The target is a YgjP-like metallopeptidase domain-containing protein from Actinobacteria bacterium BACL2 MAG-121220-bin52.

Target sequence: MGEEDLYKRSLELLAKYLPECPVKPASVTWRTMSERWGSCTTVERSIRISERLNGAPGYVLDYLLVHELIHLMIADHGPAFEALLARFELGKEASAYLEGYEAGVRAGN

Starting nanobody, numbered sequentially along the chain: QVQLQESGGGLVQAGGSLRLSCAASGSISLIILWDWDRQAPGKQRELVATIIGGGLTIYADSVKGRFTISRDNAKNTVYLQMNSLKPEDTAVYYCNALILTSRGRITRYWGQGTQVTVSS

Predicted starting complex, target first:
């Protein structure tokens, strides 16, 4: 999936899960990163997603996109962040996938 | 239960300044963002300014450079400083906020509005 499709998907998810958000991301890009799955620079409205998720199940990518889109409104991971993230139906499943991925890498498989 | 109350509206000459305030009260855990909207007679309501929890501000093009949104988180209060006022700024001004309540719900709340009238 190219960056154009990634950005389009982010706008679909923004409209579906965060209709209250008054801004759109300025950019959503793939990045090589190993220590986290994504990041958002709130003041620039720029979002980066780990290339490791390119080819992951769609719900996992969507979860990470929603997670980073919330950062357009909320910088920290407090109760408001968690309440917004809970709107995503497959959050527990996505988290389990990511934990399993990290456990596999750690085990050297 | 959350209530928003605007104050500071009134009559002012063109070129003048006015400062609106809006205080939120009730069962509030966090205010995620504040908006000021306005509605002139016979026109649709329009967004004037937004301030988001991280401090990012957004302004309508018609007010950029003249209006400043700010907030005091300790007082659950948002302000709109309106400078270089023009007759076309005449409207009812509404504050609204996206709020996480103490019961865990995220909902938008609106104030009752305050009239701003700019004479030529």
């Amino acid at each position: 999936m190219g960056e154009e499709d990634l950005y389009k998907r982010s706008l679909e998810l923004l409209a579906k899960y965060l209709p209250e958000c008054p801004v759109k991301p300025a950019s959503v890009t793939w990045r090589t990163m190993s220590e986290r799955w994504g990041s958002c620079t709130t003041v620039e409205r720029s979002i980066r997603i780990s290339e490791r998720l390119n080819g992951a199940p769609g719900y996992v990518l969507d979860y990470l996109l929603v997670h980073e889109l919330i950062h357009l409104m909320i910088a920290d991971h407090g109760p408001a962040f968690e309440a917004l993230l809970a709107r995503f139906e497959l959050g527990k499943e996505a988290s389990a996938y990511l934990e399993g991925y990290e456990a596999g890498v750690r085990a050297g498989n | 239960q959350v209530q928003l109350q605007e104050s500071g509206g009134g009559l002012v000459q063109a070129g003048g300044s006015l400062r609106l305030s809006c205080a939120a009260s009730g069962s509030i855990s966090l205010i995620i963002l504040w908006d000021w909207d306005r509605q002139a007679p016979g026109k649709q309501r329009e967004l004037v300014a937004t301030i988001i929890g991280g401090g990012l501000t957004i302004y309508a093009d018609s007010v950029k450079g003249r209006f400043t949104i700010s907030r005091d988180n300790a007082k659950n209060t948002v302000y709109l400083q309106m400078n270089s006022l023009k007759p076309e700024d005449t409207a009812v001004y509404y504050c609204n906020a996206l709020i996480l309540t103490s019961r865990g719900r995220i909902t938008r709340y609106w104030g009752q509005g305050t009239q701003v009238t700019v004479s030529s």

All structures and binding outcomes described here were computed, and none was measured.

## Design 1: CDR2 and CDR3

The first design added I52T, L56P and I106L to the starting nanobody, which served as the parent, and predicted affinity fell sharply. In the parent, Ile52 rested against the target's Pro22 and Met73, Leu56 grazed its Val23 and Arg45, and Ile106 lay on its helical Ala83 and Leu84. The variant could not be placed reliably on the target. Threonine brings a hydroxyl to a nonpolar contact and proline restricts the backbone, so either might have been responsible. The parent was kept.

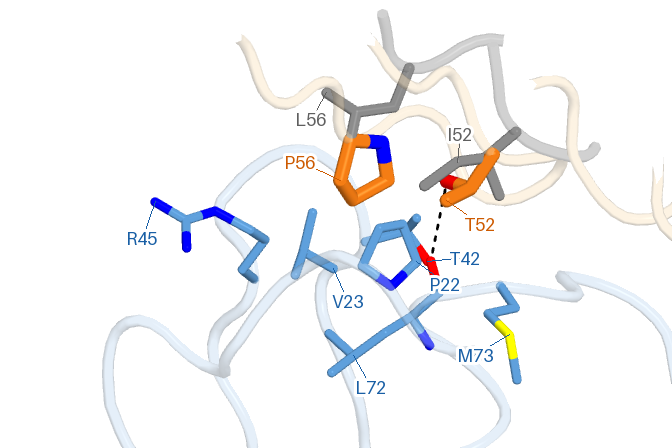
I52T and L56P near target Pro22, Val23, Arg45 and Met73, with old side chains gray, new ones orange and target residues blue. Only one of the repeated predictions is pictured each time, with dashes for its possible hydrogen bonds; the description keeps to bonds found in a majority of the models.

## Design 2: CDR1 and CDR2

With I32F, L33V and G54F, the design came out far behind in the prediction. The binder's Ile32 had covered target Met73, Ile74 and Ala80, Leu33 had met Pro22, and Gly54 had sat at the edge of Met73. The model found no dependable pose. The new rings may have crowded the site, or the shorter valine may have fallen short of Pro22.

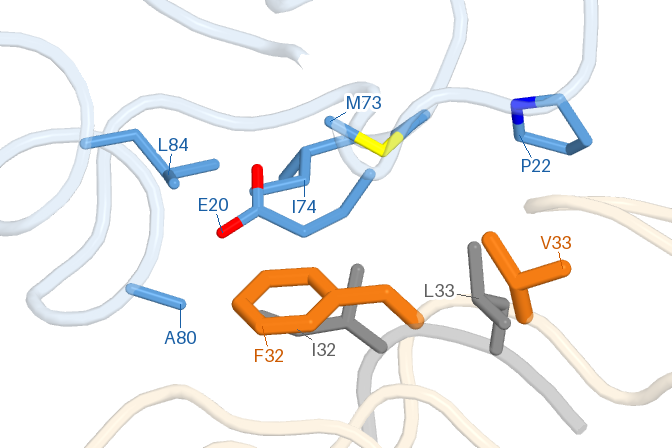
I32F and L33V beside target Pro22, Met73, Ile74 and Ala80.

## Design 3: CDR2 and CDR3

G53A, L98F and I106Q together made binding much less likely, by the model. In the parent, Gly53 just reached target Met73, while Leu98 leaned on target Glu20. No convincing complex formed. Glutamine is a polar substitute for an isoleucine lying on the target's Ala83 and Leu84, but the added bulk at binder positions 53 and 98 could also have mattered.

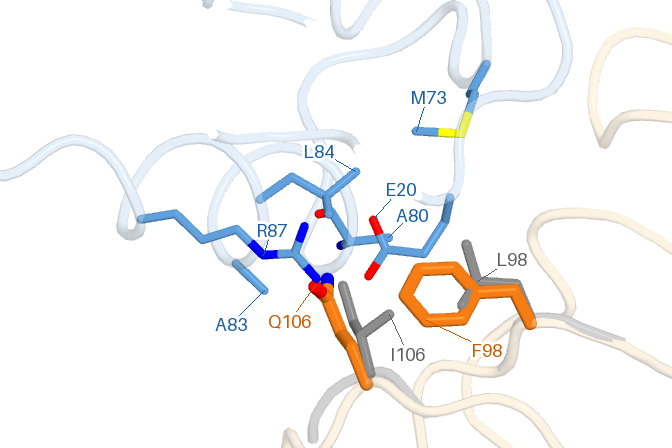
I106Q and L98F laid onto the parent's pose, near target Glu20, Ala83 and Leu84.

## Design 4: All three loops

The combination of L30D, L33V and R108D was expected to reduce affinity greatly. The binder's Leu30 and Arg108 had made only glancing contact with target Ala80 and Glu20, respectively, and the variant's position was uncertain. Reversing the charge next to Glu20 might have caused repulsion, though shortening Leu33 against target Pro22 was another possible cost.

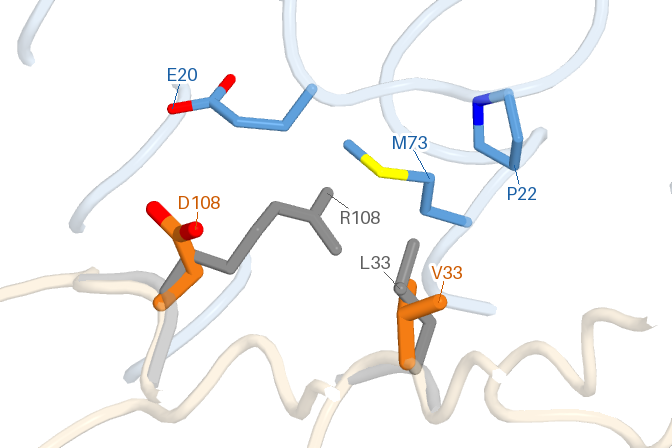
L33V and R108D laid onto the parent's pose, with target Glu20, Pro22 and Met73.

## Design 5: CDR2 and CDR3

Next came I52V, L100Y and I106F, and predicted affinity rose. Tyr100 kept the leucine's contacts with target Pro79 and Ala80 and extended to Ala83. Phe106 held on to target Ala83 and Leu84 and added Ala80. Alanines leave a helix face low and open, which probably suited the broad rings.

The smaller Val52 stayed on target Met73 but left Pro22. Elsewhere, the binder's Gly53 formed a backbone-to-backbone hydrogen bond with Met73, Leu56 settled against target Val23 and Arg45, and Ile32 lost target Ala80. No single mutation could be credited, and all three were carried into the new parent.

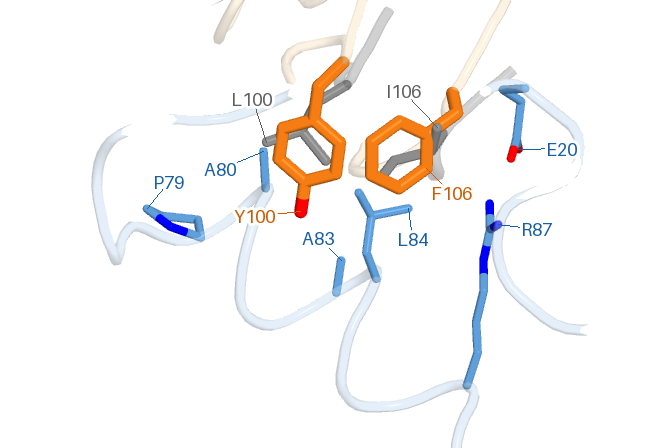
I106F and L100Y over target Pro79, Ala80, Ala83 and Leu84.

## Design 6: CDR3

L98K alone put the design far behind its parent in the prediction. The binder's Leu98 had rested on target Glu20, so a lysine might have seemed a natural salt-bridge partner. Yet the model could no longer position the nanobody with confidence. Glutamate has a nonpolar stem as well as a charged tip, and leucine may have covered that stem or supported its own loop in a way lysine could not.

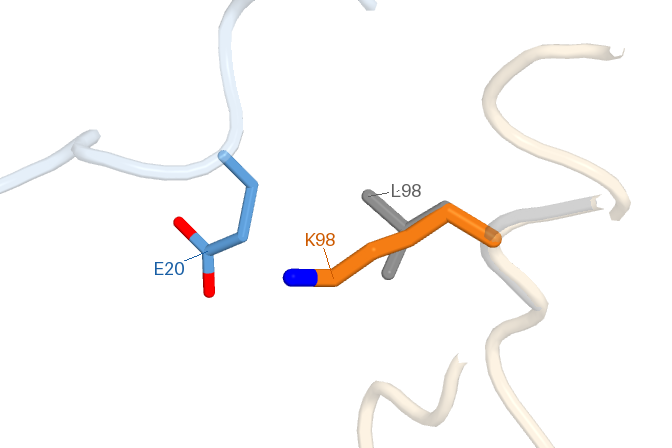
L98K laid onto the parent's pose, beside target Glu20.

## Design 7: CDR2

G54N left predicted affinity essentially unchanged. Where the binder's glycine had only brushed target Thr42 and Val43, Asn54 pressed against Thr42 and hydrogen-bonded to the backbone of target His71 and Leu72. Meanwhile, neighboring Gly53 lost its hydrogen bond to target Met73. The gains and the loss may have canceled, and the mutation was not retained.

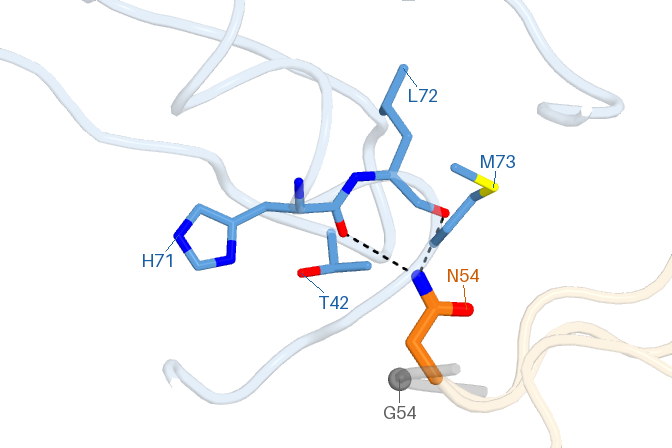
G54N with target Thr42, His71, Leu72 and Met73.

## Design 8: CDR2 and CDR3

Predicted affinity dropped steeply with G53P, L98V and F106Q, and no reliable pose emerged. Proline lacks an amide hydrogen and limits backbone angles, which could have disrupted the bond between binder Gly53 and target Met73. Valine also offered less reach toward target Glu20, and glutamine replaced the ring covering target Ala80, Ala83 and Leu84.

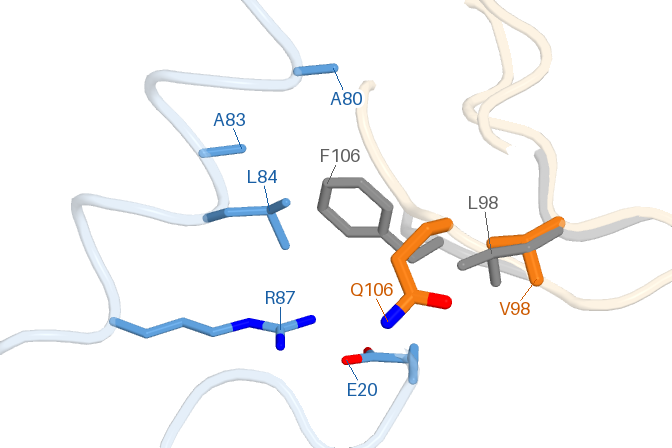
F106Q and L98V laid onto the parent's pose, near target Glu20, Ala80, Ala83 and Leu84.

## Design 9: CDR3

The single mutation R108Y left the nanobody far less likely to bind, by the model. Its Arg108 had only skimmed target Glu20, yet the variant had no well-defined placement. So light a contact did not explain the loss. Charge attraction acts beyond touching distance, and the arginine may have contributed that way or helped to shape CDR3.

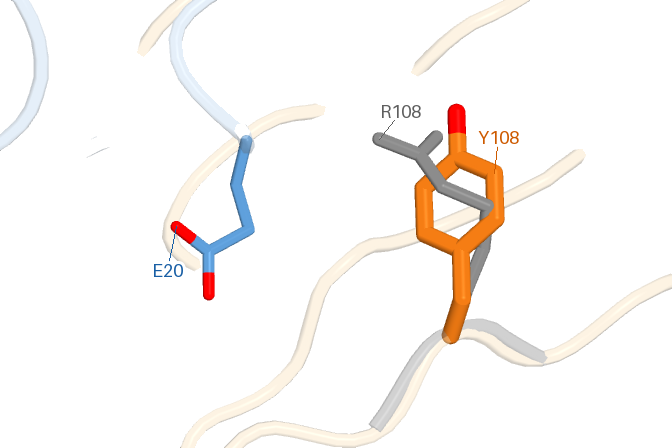
R108Y laid onto the parent's pose, next to target Glu20.

## Design 10: All three loops

A design bearing L33V, G53R, Y100W and R108D finished far behind in the prediction, without a trustworthy pose. It altered the binder's contacts with target Pro22, Met73 and Glu20, and put a larger ring over Pro79, Ala80 and Ala83. Because it also removed Arg108, whose replacement had been costly in design 9, it said little about tryptophan itself.

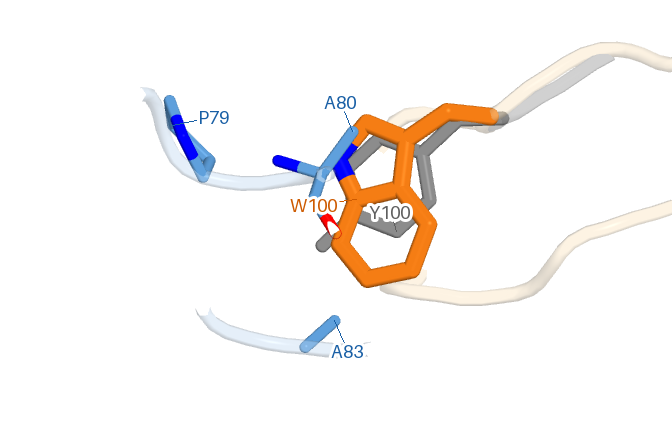
Y100W laid onto the parent's pose, over target Pro79, Ala80 and Ala83.

## Design 11: CDR1

I32D was expected to reduce affinity severely. The parent's Ile32 lay against target Met73 and Ile74, and with aspartate there the model settled on no clear complex. Burying a carboxylate against these hydrophobic side chains would strip away its water without supplying a polar partner, a likely reason for the loss.

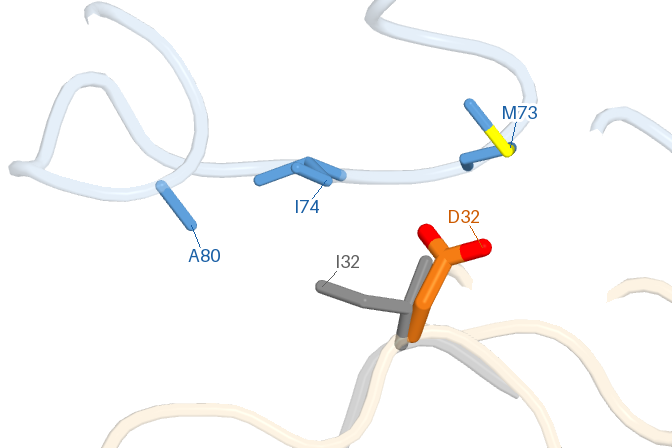
I32D laid onto the parent's pose, near target Met73, Ile74 and Ala80.

## Design 12: CDR1 and CDR2

When L30Y, G53I and I58F were combined, predicted affinity fell a long way. In this parent, Leu30 touched target Ile74 and Ala80, Gly53 bonded to the Met73 backbone, and Ile58 sat on Pro22 and Val23. The variant could not be docked convincingly. Every mutation added bulk, so crowding was plausible, although its location was unclear.

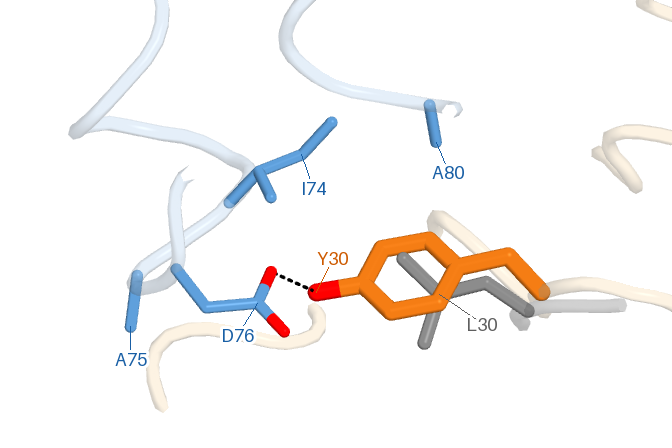
L30Y near target Ile74, Ala75, Asp76 and Ala80.

## Design 13: All three loops

By the model, L30V, V52I, Y100R and F106Y made binding far less likely, and the pose was unresolved. The binder's Val30 offered less reach toward target Ile74, while Ile52 merely restored the starting residue beside Met73. Arg100 and Tyr106 brought a charge and a hydroxyl to the target's nonpolar face from Pro79 to Leu84, a possible mismatch that was not tested separately.

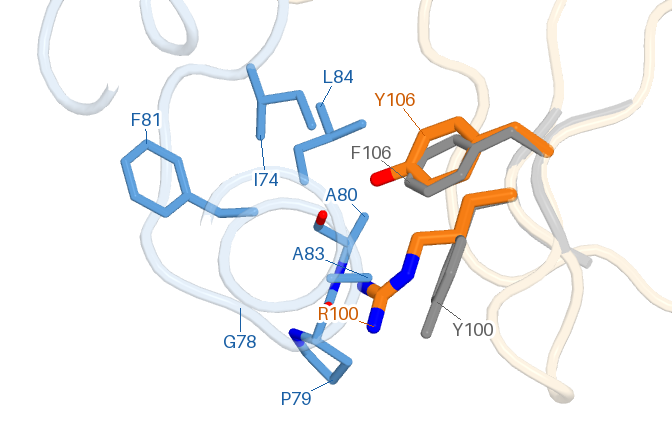
F106Y and Y100R laid onto the parent's pose, over target Pro79, Ala80, Ala83 and Leu84.

## Design 14: CDR2 and CDR3

G53N, L56Y and F106G brought a large fall in predicted affinity, with no credible complex. Glycine at binder position 106 removed the whole side chain that had covered target Ala80, Ala83 and Leu84. Larger residues in CDR2 may also have disturbed the backbone bond to target Met73 and the fit against Val23 and Arg45.

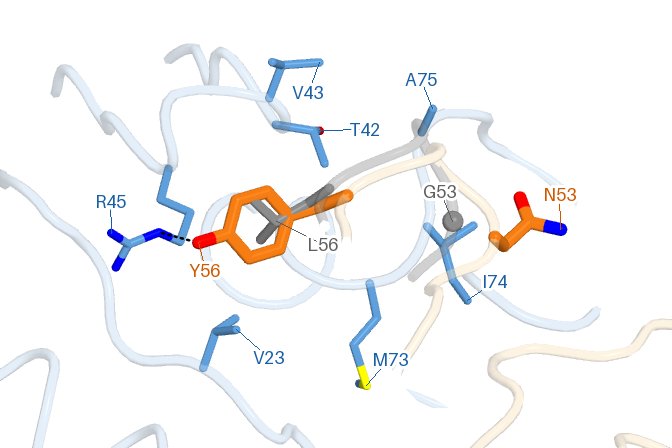
L56Y and G53N near target Val23, Thr42, Arg45 and Met73.

## Design 15: All three loops

The prediction placed I32F, I58L and L98H far behind the parent. These changed the binder residues lying on target Met73 and Ile74, on Pro22 and Val23, and on Glu20, respectively, and the resulting pose was unreliable. I32F had also appeared in design 2, and Leu98 had proved sensitive in design 6, so the milder I58L could not be judged.

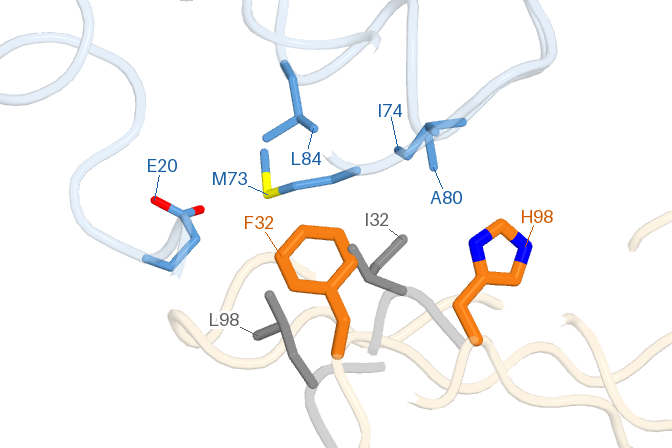
I32F and L98H beside target Glu20, Met73 and Ile74.

## Design 16: CDR2 and CDR3

G53L, Y100F and F106S were expected to reduce affinity substantially. This time the nanobody adopted a different pose. Its Leu53, replacing the glycine bonded to target Met73, met Glu20 and Leu84 and made a backbone hydrogen bond to Arg87. Phe100 left the target's Pro79, Ala80 and Ala83 for Pro22, Val23 and Met73, and Ser106 hydrogen-bonded to the Met73 backbone. These new contacts apparently did not make up for losing the original arrangement, with its rings on the helix.

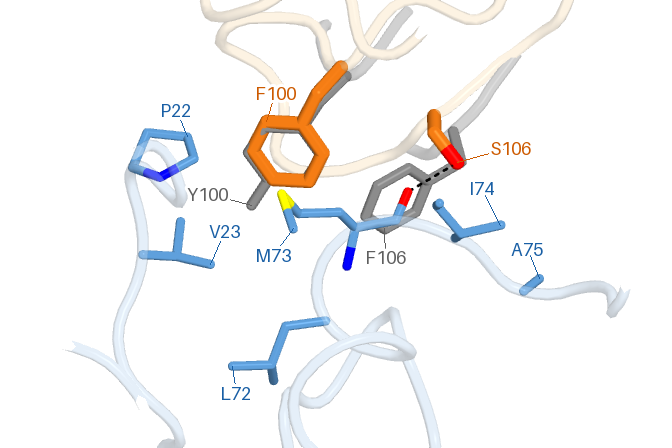
Y100F and F106S, with the parent laid onto the variant's pose, near target Pro22, Val23 and Met73.

## Design 17: CDR1

With L30E alone, the design came out ahead in the prediction. The binder's Leu30 had lain against target Ile74 and Ala80, whereas Glu30 only grazed them. In CDR2, Thr50 and Val52 gained contact with target Pro22, and Val52 left Met73. The glutamate made no evident favorable interaction of its own, so the benefit may have come from a small shift in how the nanobody sat. This design became the parent.

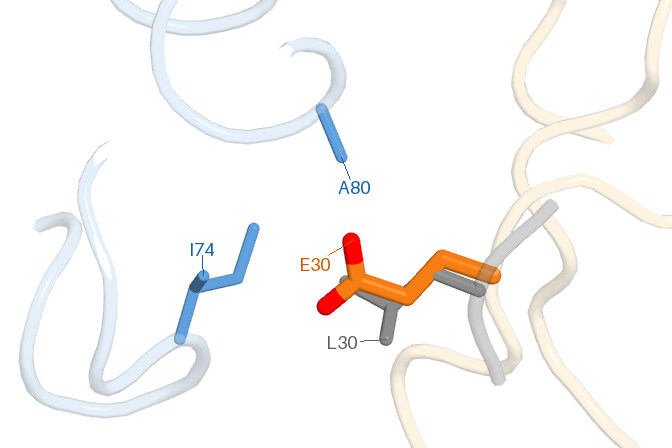
L30E beside target Ile74 and Ala80.

## Design 18: CDR1 and CDR2

Predicted affinity rose with E30L, L33I, G54E and L56I. The restored Leu30 met target Ile74, and Ile33 kept the contact with Pro22. Ile56 retained target Val23 and Arg45 while adding Thr42 and Leu72. Glu54 had no stable partner, where glycine had skimmed target Thr42, Met73 and Ala75.

The binder's Val52 regained target Met73, while Thr50 left Pro22 and Gly53 lost its hydrogen bond to Met73. The wider reach of Ile56 was a plausible source of the gain, but it was not isolated, and the result did not show that reverting position 30 helped. All four mutations passed into the new parent.

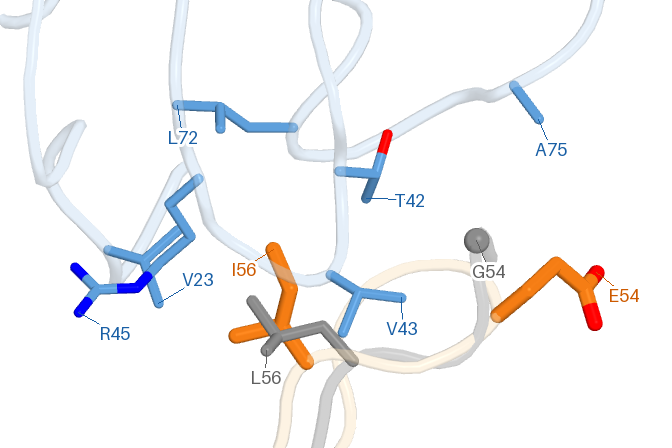
L56I and G54E among target Val23, Thr42, Arg45 and Leu72.

## Design 19: CDR2

V52Q made the nanobody much less likely to bind, by the model. Its Val52 had touched both Pro22 and Met73 of the target. Gln52 kept Pro22 and hydrogen-bonded to the backbone of target Leu72, but the Met73 contact disappeared, as did that between binder Leu30 and target Ile74. The longer, polar side chain probably disturbed more hydrophobic packing than its hydrogen bond repaid, and the parent was kept.

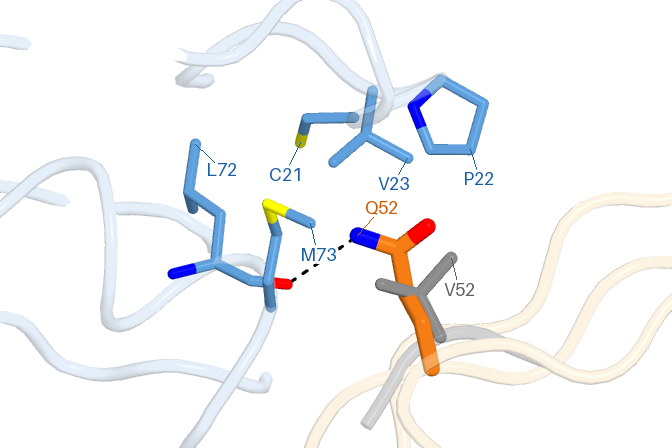
V52Q near target Pro22, Val23, Leu72 and Met73.

## The overall result

Design 18 was the best overall, with a confidently modelled interface and a predicted affinity far above that of the starting nanobody. It differed from the start by L33I, I52V, G54E, L56I, L100Y and I106F.

Final sequence: QVQLQESGGGLVQAGGSLRLSCAASGSISLIIIWDWDRQAPGKQRELVATIVGEGITIYADSVKGRFTISRDNAKNTVYLQMNSLKPEDTAVYYCNALIYTSRGRFTRYWGQGTQVTVSS

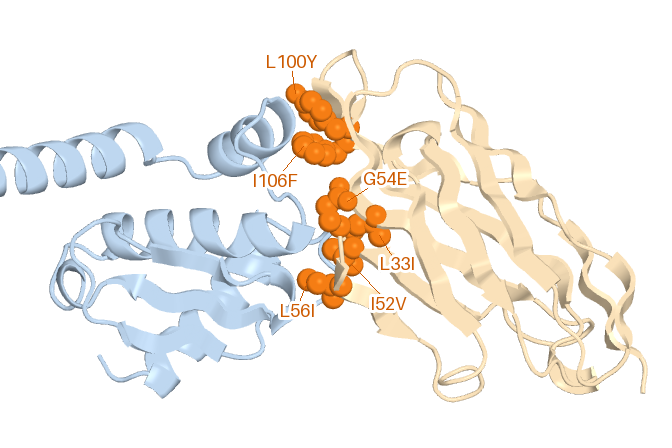
The final complex, with the target pale blue, the binder pale orange and side chains that differ from the start as orange spheres.

## What the target wants

The predictions favored a largely hydrophobic interface. Aromatic rings at binder positions 100 and 106, tyrosine and phenylalanine here, covered the target's helix face of Pro79, Ala80, Ala83 and Leu84. Compact aliphatic residues suited the rest: Ile32 on target Met73 and Ile74, Ile33 on Pro22, Val52 on Pro22 and Met73, Ile58 on Pro22 and Val23, and Ile56 among Val23, Thr42, Arg45 and Leu72. Near target Glu20, the model favored keeping Leu98 and Arg108.

Binder positions 30 and 54 were more permissive, and each accepted glutamate in an improved design. Gly53 seemed best left alone, although its replacements were only tried alongside other mutations and its hydrogen bond was absent from the final design.

The clearest changes to avoid were I32D, V52Q, L98K and R108Y, each of which sharply lowered predicted affinity on its own. In particular, the predictions did not favor giving up a hydrophobic contact at positions 32, 52 or 98 for a charge or a hydrogen bond.